Substitutions in an antibody Fv against a Vibrio vulnificus DUF2513 protein

The site on this target, a DUF2513 domain-containing protein from Vibrio vulnificus, is a helical surface where hydrophobic side chains lie among carboxylates and lysines. A binder has to cover the nonpolar parts without stripping water from charges it cannot pair. All structures and binding effects here are computed predictions rather than measurements.

Target sequence: MTRDMALIRKLLIDIEGHPNKISRISYDEHTQEEVNYHISLMINAGLLDGTYRRSENVSSMAPSQIFINSITWSGHEVLDNLRKEDVWNIIKTEFKNDSIDTIVSVAKDLAIGFAKKKLTSLLDENKP

Starting Fv: VH: EVQLQQSGAELVKPGASVKLSCTASGFTITDFLMHWVKQRPEQGLEWIGRIDLEEGSIKYDPKFQGKATITADTSSNTAYLQLSSLTSEDTAVYYCARGFFILYWGQGTTLTVSS VL: DIVLTQSQKFMSTSVGDRVSVTCKASQNDIPFLAWYQQKPGQSPKALIYSITRRRSGVPDRFTGSGSGTDFTLTISNVQSEDLAEYFCQQYWDDPYTFGGGTKLEIK

Here is the predicted structure of the unmutated complex.
Amino acid sequence: MTRDMALIRKLLIDIEGHPNKISRISYDEHTQEEVNYHISLMINAGLLDGTYRRSENVSSMAPSQIFINSITWSGHEVLDNLRKEDVWNIIKTEFKNDSIDTIVSVAKDLAIGFAKKKLTSLLDENKP
Amino acid sequence: EVQLQQSGAELVKPGASVKLSCTASGFTITDFLMHWVKQRPEQGLEWIGRIDLEEGSIKYDPKFQGKATITADTSSNTAYLQLSSLTSEDTAVYYCARGFFILYWGQGTTLTVSS
Amino acid sequence: DIVLTQSQKFMSTSVGDRVSVTCKASQNDIPFLAWYQQKPGQSPKALIYSITRRRSGVPDRFTGSGSGTDFTLTISNVQSEDLAEYFCQQYWDDPYTFGGGTKLEIK
């Protein structure tokens, strides 16, 4: 099953907006197997605090059930970086097939660098 | 599989113009910055410029303003570098490269300008 | 323009050694700096981006570090295939610029 970083980003946004613990998320454009698989990847990567149950179908890579308590501190940091349009536009193309660990690290680097460049531009505009 | 396939070596006379090509496979050039880089043994690597096809912008190092023209053809997924009024100083290997992070390079095109 | 200076043009080392290639920038705190390896007759290959990030497939004996104006590519446990020229490059500000290169010779 292929990892979809756009789906991971969408899940982080939607989970942040949800007030309670979550036992199911469904999207019309994705299968439940696909969604559950990505939630398990995010739990294993430490982005979500939660658990999941393996499928009774031993050949399935996707969990049959998921349980999300919260986004972790690391998950919030990743979400904050990935929601930035300039960061996401680079990640979605240049790092589409890279590991979550790589994408997390690069998204942070881009967010810091672009913030520094924006600050430099504001300071130059304010010079006499 | 990401590949940048550059046109073959060129031997040209001073005063002529040349157009070098870089054909992308495994990605669409409208999604990435495309760069051109010049390499000479004694002067090292020099960035010529880039094209951003999504934004529709082109940026050149001022040293190459008037010498180099970067273009692209989205239908053939190909970027081009045109060099005008060739001199011996234009003898070099020319690379195309992709991305904000320049992680993918073409194989290079050798240009020799000789009388 | 940001000038990148690699003060050592040539370095000589032996298999198993640890070697450091240095790059000094004319501007402070550049966050987007890369290192490239170029073997004779080949195109540059990216090793390091964003100062410290190793490209996928690059051996972990290659590490990047630096802050302020001073940046370093360190090669631990040097191998015979590490015979190459090494360039730093900044992609922080236009025009993008490269260091002059350091040729690593292996005895």

Numbering is sequential along each chain and follows no antibody scheme. Binder residues are marked VH or VL, and unmarked residues are the target's. At the start, VH F100 and VH F101 cover a hydrophobic patch of I90, F95, V106, L110 and F114, and both hydrogen bond to E94 through the backbone. Each mutant is made from the incumbent, the best design so far, and its substitutions carry forward only if it ranks higher.

1. VH F32Y with VL F32Y presumably makes the Fv a far weaker binder than the starting design. VH F32 in CDR-H1 lies against T93 and E94, and VL F32 in CDR-L1 against L110, G113 and F114. The mutant cannot be placed reliably on the target. An added hydroxyl may be costly in the nonpolar surroundings of VL F32, but either substitution could be responsible.

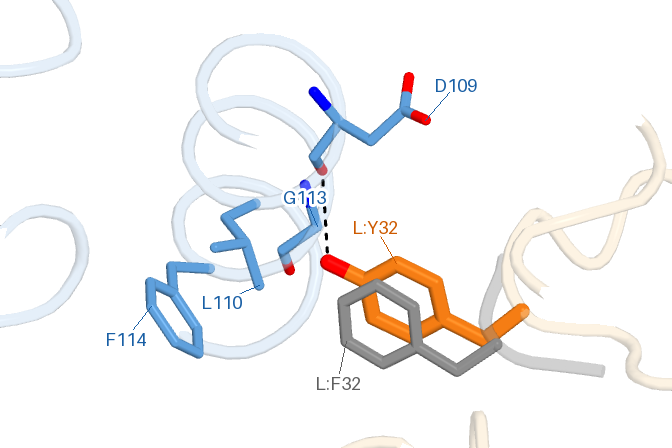
VL F32Y near D109, L110, G113 and F114, with the old side chain gray, the new one orange and target residues blue. Each close-up shows one of several predicted models, with close polar atoms joined by dashes; some don't hold up in repeat predictions, and the text doesn't count them.

2. Engineered into the incumbent, VL R53T and VL W92E are predicted to loosen binding greatly. VL R53 in CDR-L2 touches S105 and forms a salt bridge with D109. VL W92 in CDR-L3 covers G113, K116 and K117, with a backbone hydrogen bond to K117. No dependable complex emerges. Threonine cannot keep the salt bridge, and glutamate, though opposite in charge to the lysines, probably replaces a broad ring poorly.

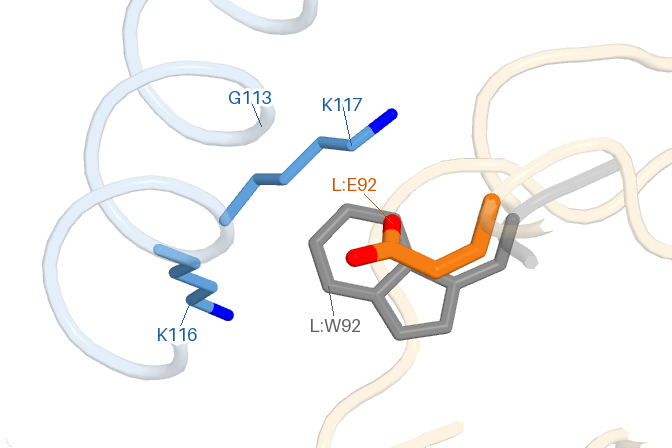
VL W92E beside G113, K116 and K117.

3. Swapped in together, VH L33E, VL T52S and VL W92Y severely impair predicted binding. Of the original residues only VL W92 has steady target contacts, and the mutant's placement is too uncertain to show what tyrosine retains. VH L33E puts a charge next to the contacting VH F32 and might disturb CDR-H1, so the tyrosine need not be the cause.

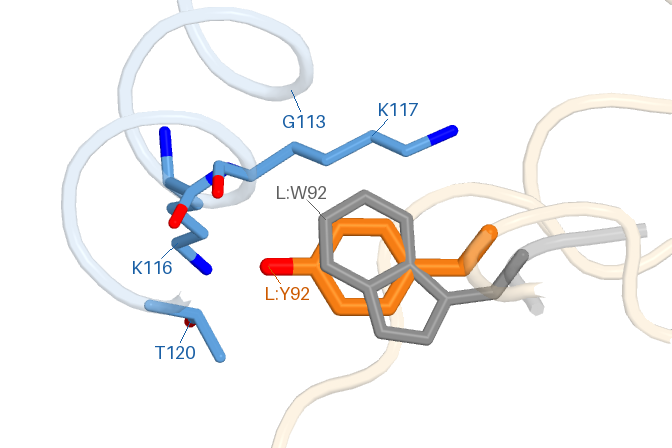
VL W92Y with G113, K116, K117 and T120.

4. The combination of VH F101P, VL Y49I and VL R53G is likely a major setback for binding. VH F101 in CDR-H3 spans I90, F95, V106 and L110, while framework residue VL Y49 adjoins it on F95 and V106. No trustworthy binding mode is found. Removing both rings from the hydrophobic patch, along with the salt bridge to D109, plausibly leaves too little to hold the helices.

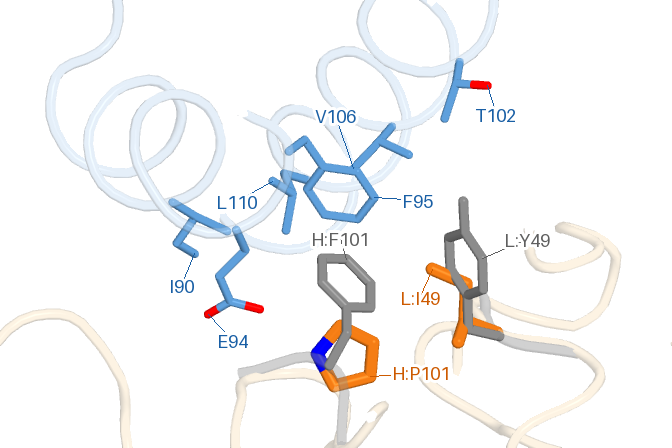
VH F101P and VL Y49I, laid onto the earlier design's pose, near I90, F95, V106 and L110.

5. The mutant carrying VH D31V, VH F32L and VH R98S is predicted to bind less strongly than the incumbent. In CDR-H1, valine rests against T93, which the aspartate only grazes, and leucine keeps the phenylalanine's contacts with T93 and E94. Neither residue at VH 98 in CDR-H3 engages the target steadily. These contacts do not explain the decline.

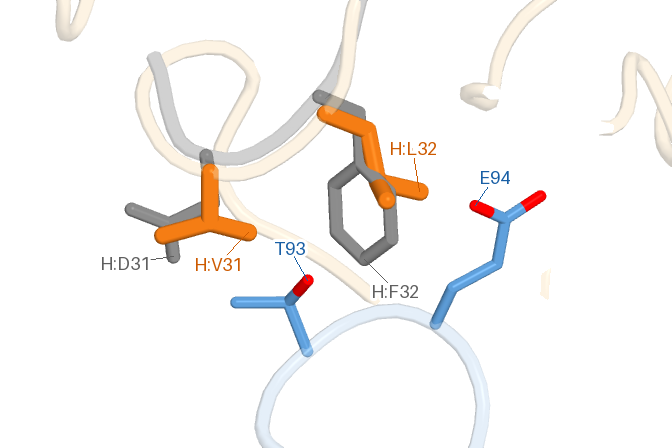
VH F32L and VH D31V beside T93 and E94.

6. VL P31F, VL I51R and VL W92F presumably make the Fv superior to the incumbent in binding. The proline in CDR-L1 merely brushes G113, whereas VL F31 lies across D109, I112, G113 and K116. Glycine leaves the helix face open, which should suit a flat ring. VL F92 gives up G113 but keeps K116, K117 and the backbone hydrogen bond, while VL D29 loses its backbone hydrogen bond to K116. VL 51 has no steady contact before or after. The new ring is the likeliest source of the gain, though it is not tested alone. All three substitutions carry forward.

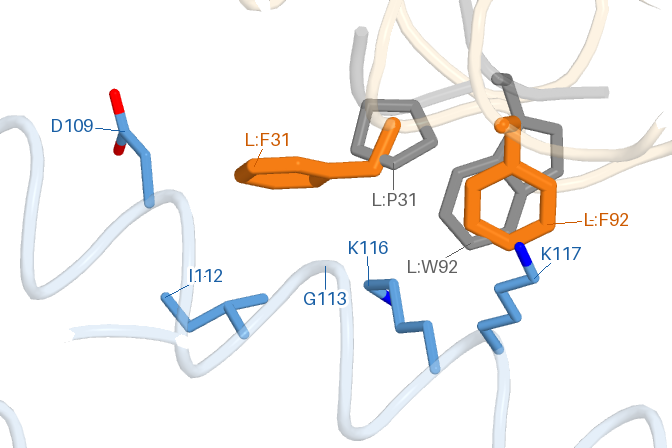
VL W92F and VL P31F along D109, I112, G113, K116 and K117.

7. Introduced into the new incumbent, VH T28S, VH D31K and VL F92L are expected to weaken binding sharply. VH T28 has no steady contact and VH D31 only skims T93, but VL F92 leans on K116 and K117. The mutant finds no convincing orientation. Leucine may cover the lysines' methylene chains less well than a ring does, and the charge reversal in CDR-H1 could also contribute.

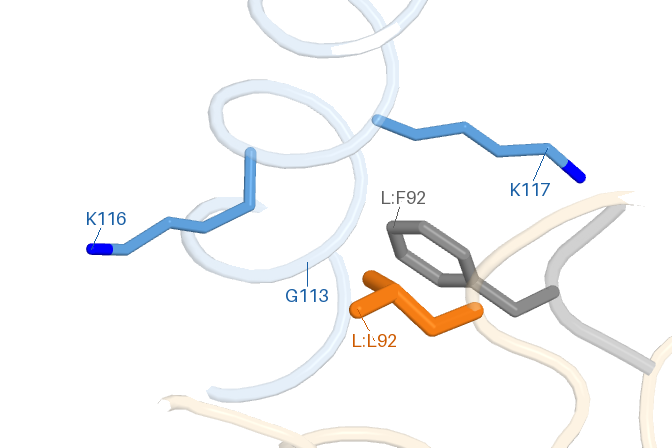
VL F92L near G113, K116 and K117.

8. Swapping in VL Q27N, VL Y49F and VL F92W does not appreciably alter predicted binding, and the incumbent stays. Asparagine loses a marginal contact with T120. VL F49 still meets F95 and V106, suggesting that the tyrosine hydroxyl is dispensable. Tryptophan regains G113 and keeps the lysine contacts without evident benefit, so either ring seems to serve at VL 92.

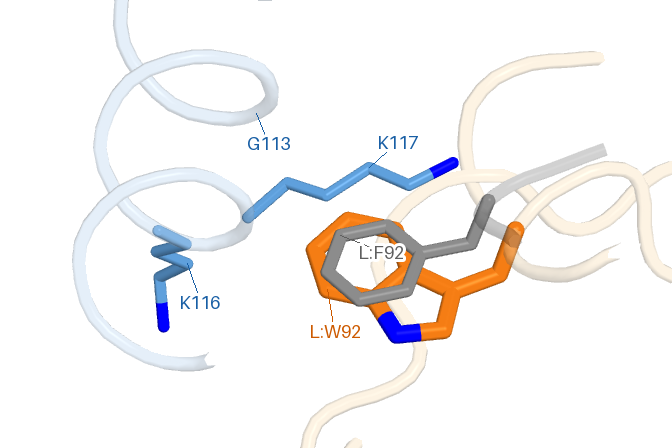
VL F92W against G113, K116 and K117.

9. VL F32N with VL F92E is likely a large step backward in binding. The phenylalanines cover neighboring stretches of helix, L110, G113 and F114 for one and K116 and K117 for the other. With both replaced by smaller polar groups, the complex cannot be modelled reliably. Lost nonpolar surface is a reasonable explanation, and glutamate near the lysines again appears insufficient.

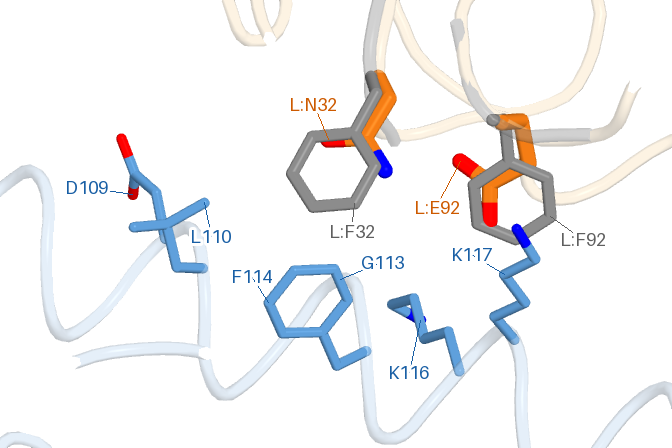
VL F92E and VL F32N, laid onto the earlier design's pose, near L110, G113, F114, K116 and K117.

10. The VH F101P, VL Y49F mutant is computed to bind less strongly than the incumbent. Proline retains F95 but loses I90, V106, L110 and the backbone hydrogen bond to E94, as expected of a small residue with no amide hydrogen. VL F49 keeps F95 and V106. VH R98 gains a salt bridge with E94, and VL F31 slips off D109. Since VL Y49F is tolerated in mutant 8, the proline is the probable cause.

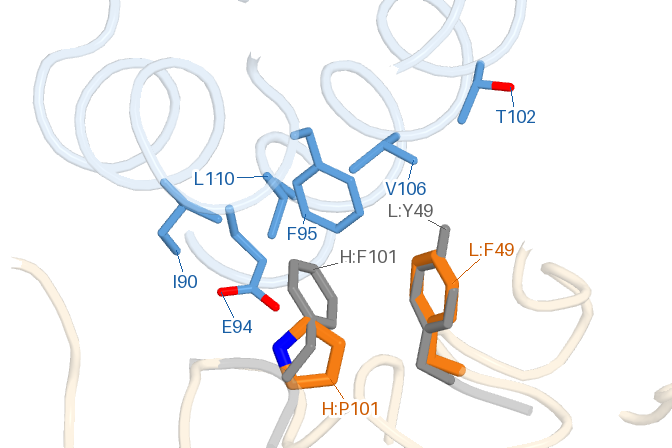
VH F101P and VL Y49F with I90, E94, F95, V106 and L110.

11. In terms of binding, VL F32M with VL R53S presumably leaves the Fv far inferior to the incumbent. The ring on L110, G113 and F114 becomes a flexible chain, and the arginine paired with D109 becomes a short, neutral residue. No credible arrangement results. Methionine keeps the hydrophobicity but perhaps not the necessary shape, although its effect cannot be separated from the loss of the salt bridge.

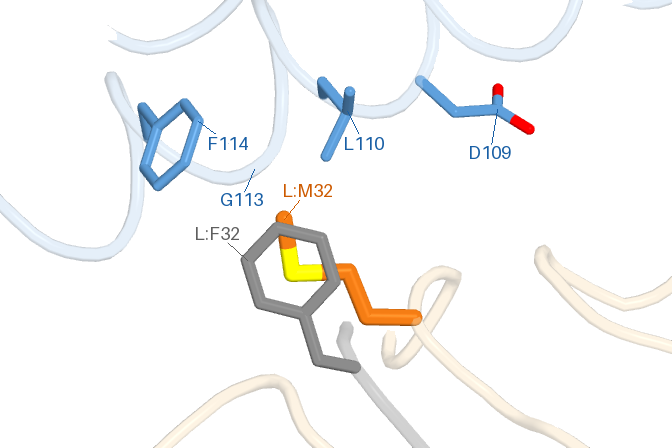
VL F32M near D109, L110, G113 and F114.

12. Built into the incumbent, VL R53H and VL P95I are predicted to tighten binding. Histidine trades the salt bridge for hydrogen bonds to S105 and D109, and VL S50 now hydrogen bonds to D109 too. VL 95 has no steady target contact in either form, yet its loop, CDR-L3, engages differently. VL D93 gains contact and a salt bridge with K117, while VL F92 loses K116 and its backbone hydrogen bond and lies against K117 and T120. The gain may come from the new pairing around D109, from releasing the proline's constraint, or from both. Both substitutions carry forward.

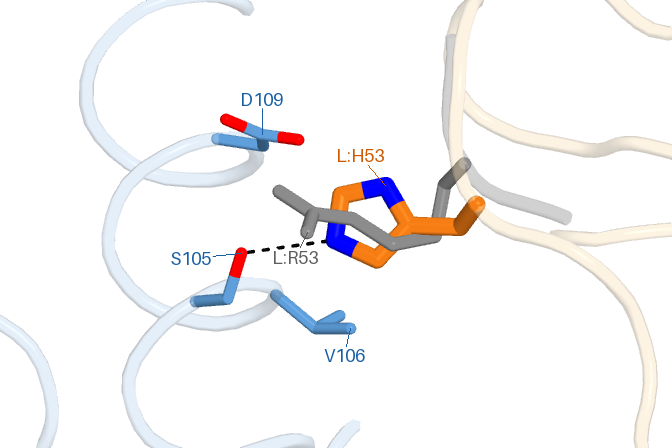
VL R53H beside S105, V106 and D109.

13. Swapped into this incumbent, VH F32N, VL F31Q and VL F32Y impair predicted binding. Asparagine scarcely reaches T93 and E94. Glutamine keeps I112 and G113 and hydrogen bonds to the D109 backbone, but loses K116. Tyrosine hydrogen bonds to the backbone of D109 and L110 but leaves F114. Elsewhere, VH R98 bonds to the T93 backbone and VL D94 pairs with K117, as VL F92 and VL D93 lose their packing against that lysine. The added polar bonds apparently do not repay the lost nonpolar contact.

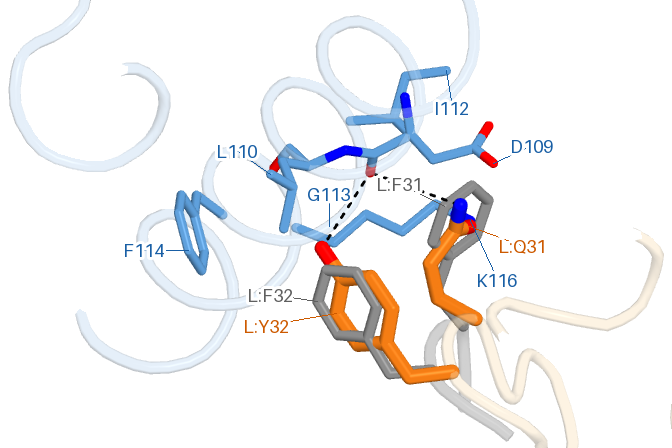
VL F32Y and VL F31Q with D109, L110, I112, G113, F114 and K116.

14. VH G99E with VL H53T is likely a severe setback for binding. The glycine in CDR-H3 sits at the edge of E94, and the histidine hydrogen bonds to S105 and D109. The mutant's position on the target is unresolved. Glutamate could crowd the loop and repel E94, while threonine may be too short to reach the histidine's partners.

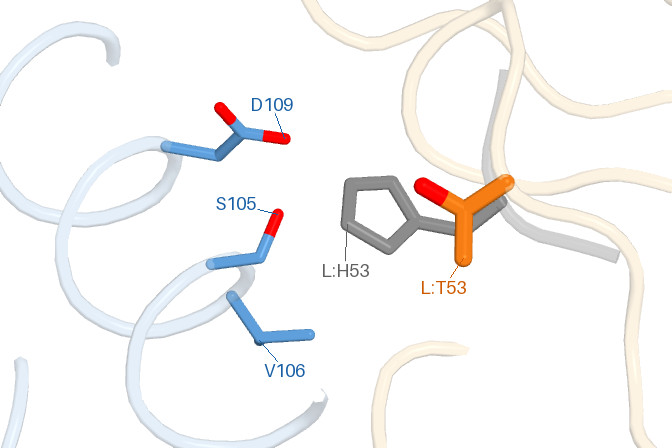
VL H53T, laid onto the earlier design's pose, near S105, V106 and D109.

15. With VH F32L, VL F92R and VL D93F, the Fv is expected to bind less strongly than the incumbent. Leucine again preserves T93 and E94. Arginine has no steady contact, perhaps because nearby lysines repel it. VL F93 takes over the surface of K117 and T120 but cannot form the aspartate's salt bridge, which passes to VL D94. The rearranged loop may be a poorer fit, though VH F32L also features in the weaker mutant 5.

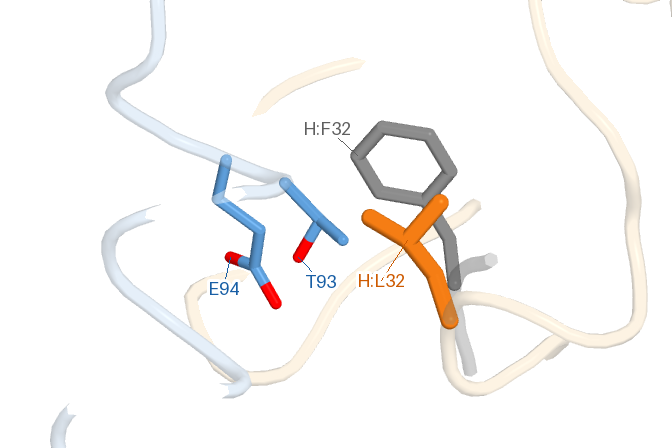
VH F32L beside T93 and E94.

16. VL L33M with VL F92Y presumably leaves binding on par with the incumbent, which is retained. VL 33 has no steady contact as either residue. Tyrosine keeps K117 but loses T120, which gains a hydrogen bond from VL D29, and VL H53 settles against S105 and V106. Tyrosine thus seems acceptable at VL 92, pointing to the other substitutions or the different background in mutant 3.

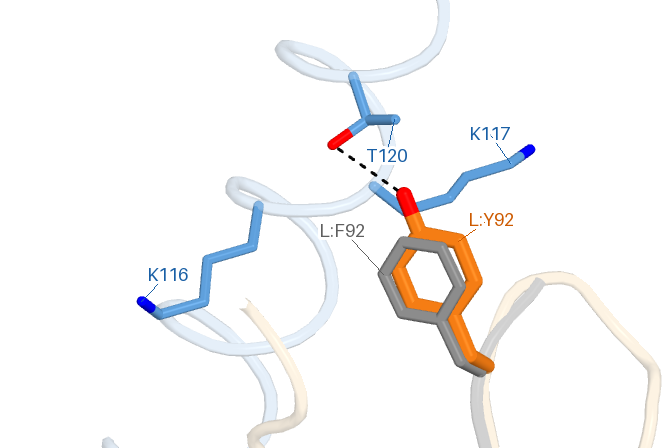
VL F92Y near K116, K117 and T120.

17. Engineered into the incumbent, VL F32L, VL H53N and VL D93S loosen predicted binding drastically. Leucine only grazes D109 and L110, with no hold on G113 or F114. Asparagine loses the hydrogen bonds to S105 and D109, serine loses the salt bridge to K117, and VL F31 leaves G113. VL D29 and VL F92 pick up K116, and VL D94 pairs with K117, but these gains seem unable to offset shorter side chains across the site.

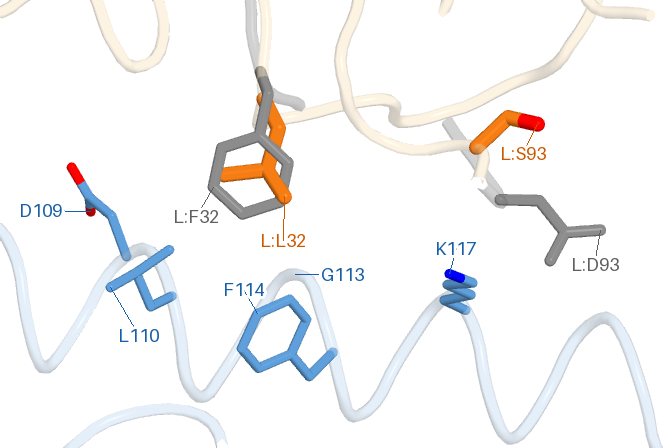
VL F32L and VL D93S with D109, L110, G113, F114 and K117.

The best design overall is mutant 12, which carries VL P31F, I51R, R53H, W92F and P95I and leaves VH unchanged. It is predicted to bind far better than the start, although its modelled interface is only moderately certain.

Final Fv: VH: EVQLQQSGAELVKPGASVKLSCTASGFTITDFLMHWVKQRPEQGLEWIGRIDLEEGSIKYDPKFQGKATITADTSSNTAYLQLSSLTSEDTAVYYCARGFFILYWGQGTTLTVSS VL: DIVLTQSQKFMSTSVGDRVSVTCKASQNDIFFLAWYQQKPGQSPKALIYSRTHRRSGVPDRFTGSGSGTDFTLTISNVQSEDLAEYFCQQYFDDIYTFGGGTKLEIK

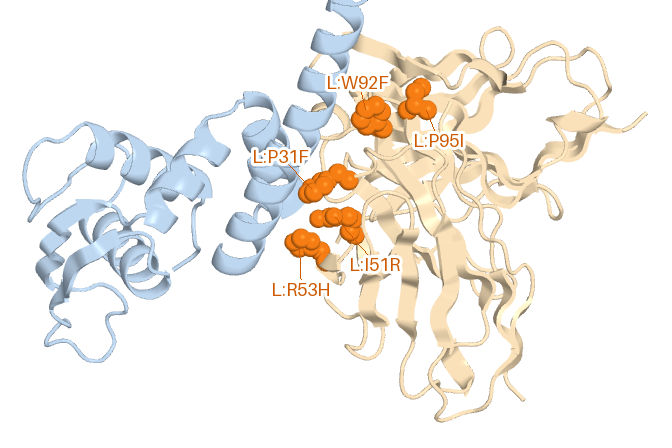
The final complex, with the target pale blue, the binder pale orange and side chains that differ from the start as orange spheres.

The predictions favor aromatic coverage of these helices. VH F100 and VH F101 fill the hydrophobic patch and bond to E94 through the backbone, with VH F32 against T93 and E94, and tyrosine or phenylalanine at VL 49 beside F95. Phenylalanines at VL 31 and VL 32 cover the surface around G113, and VL 92 accepts phenylalanine, tryptophan or tyrosine next to K117. The favored polar partners are VL H53 for S105 and D109, VL S50 for D109, and VL D93 for K117.

The predictions disfavor proline at VH 101, charged or aliphatic residues at VL 92, short side chains at VL 53, and every replacement tried for phenylalanine at VH 32 or VL 32. Because all substitutions come in combination, these preferences are inferences from shared outcomes.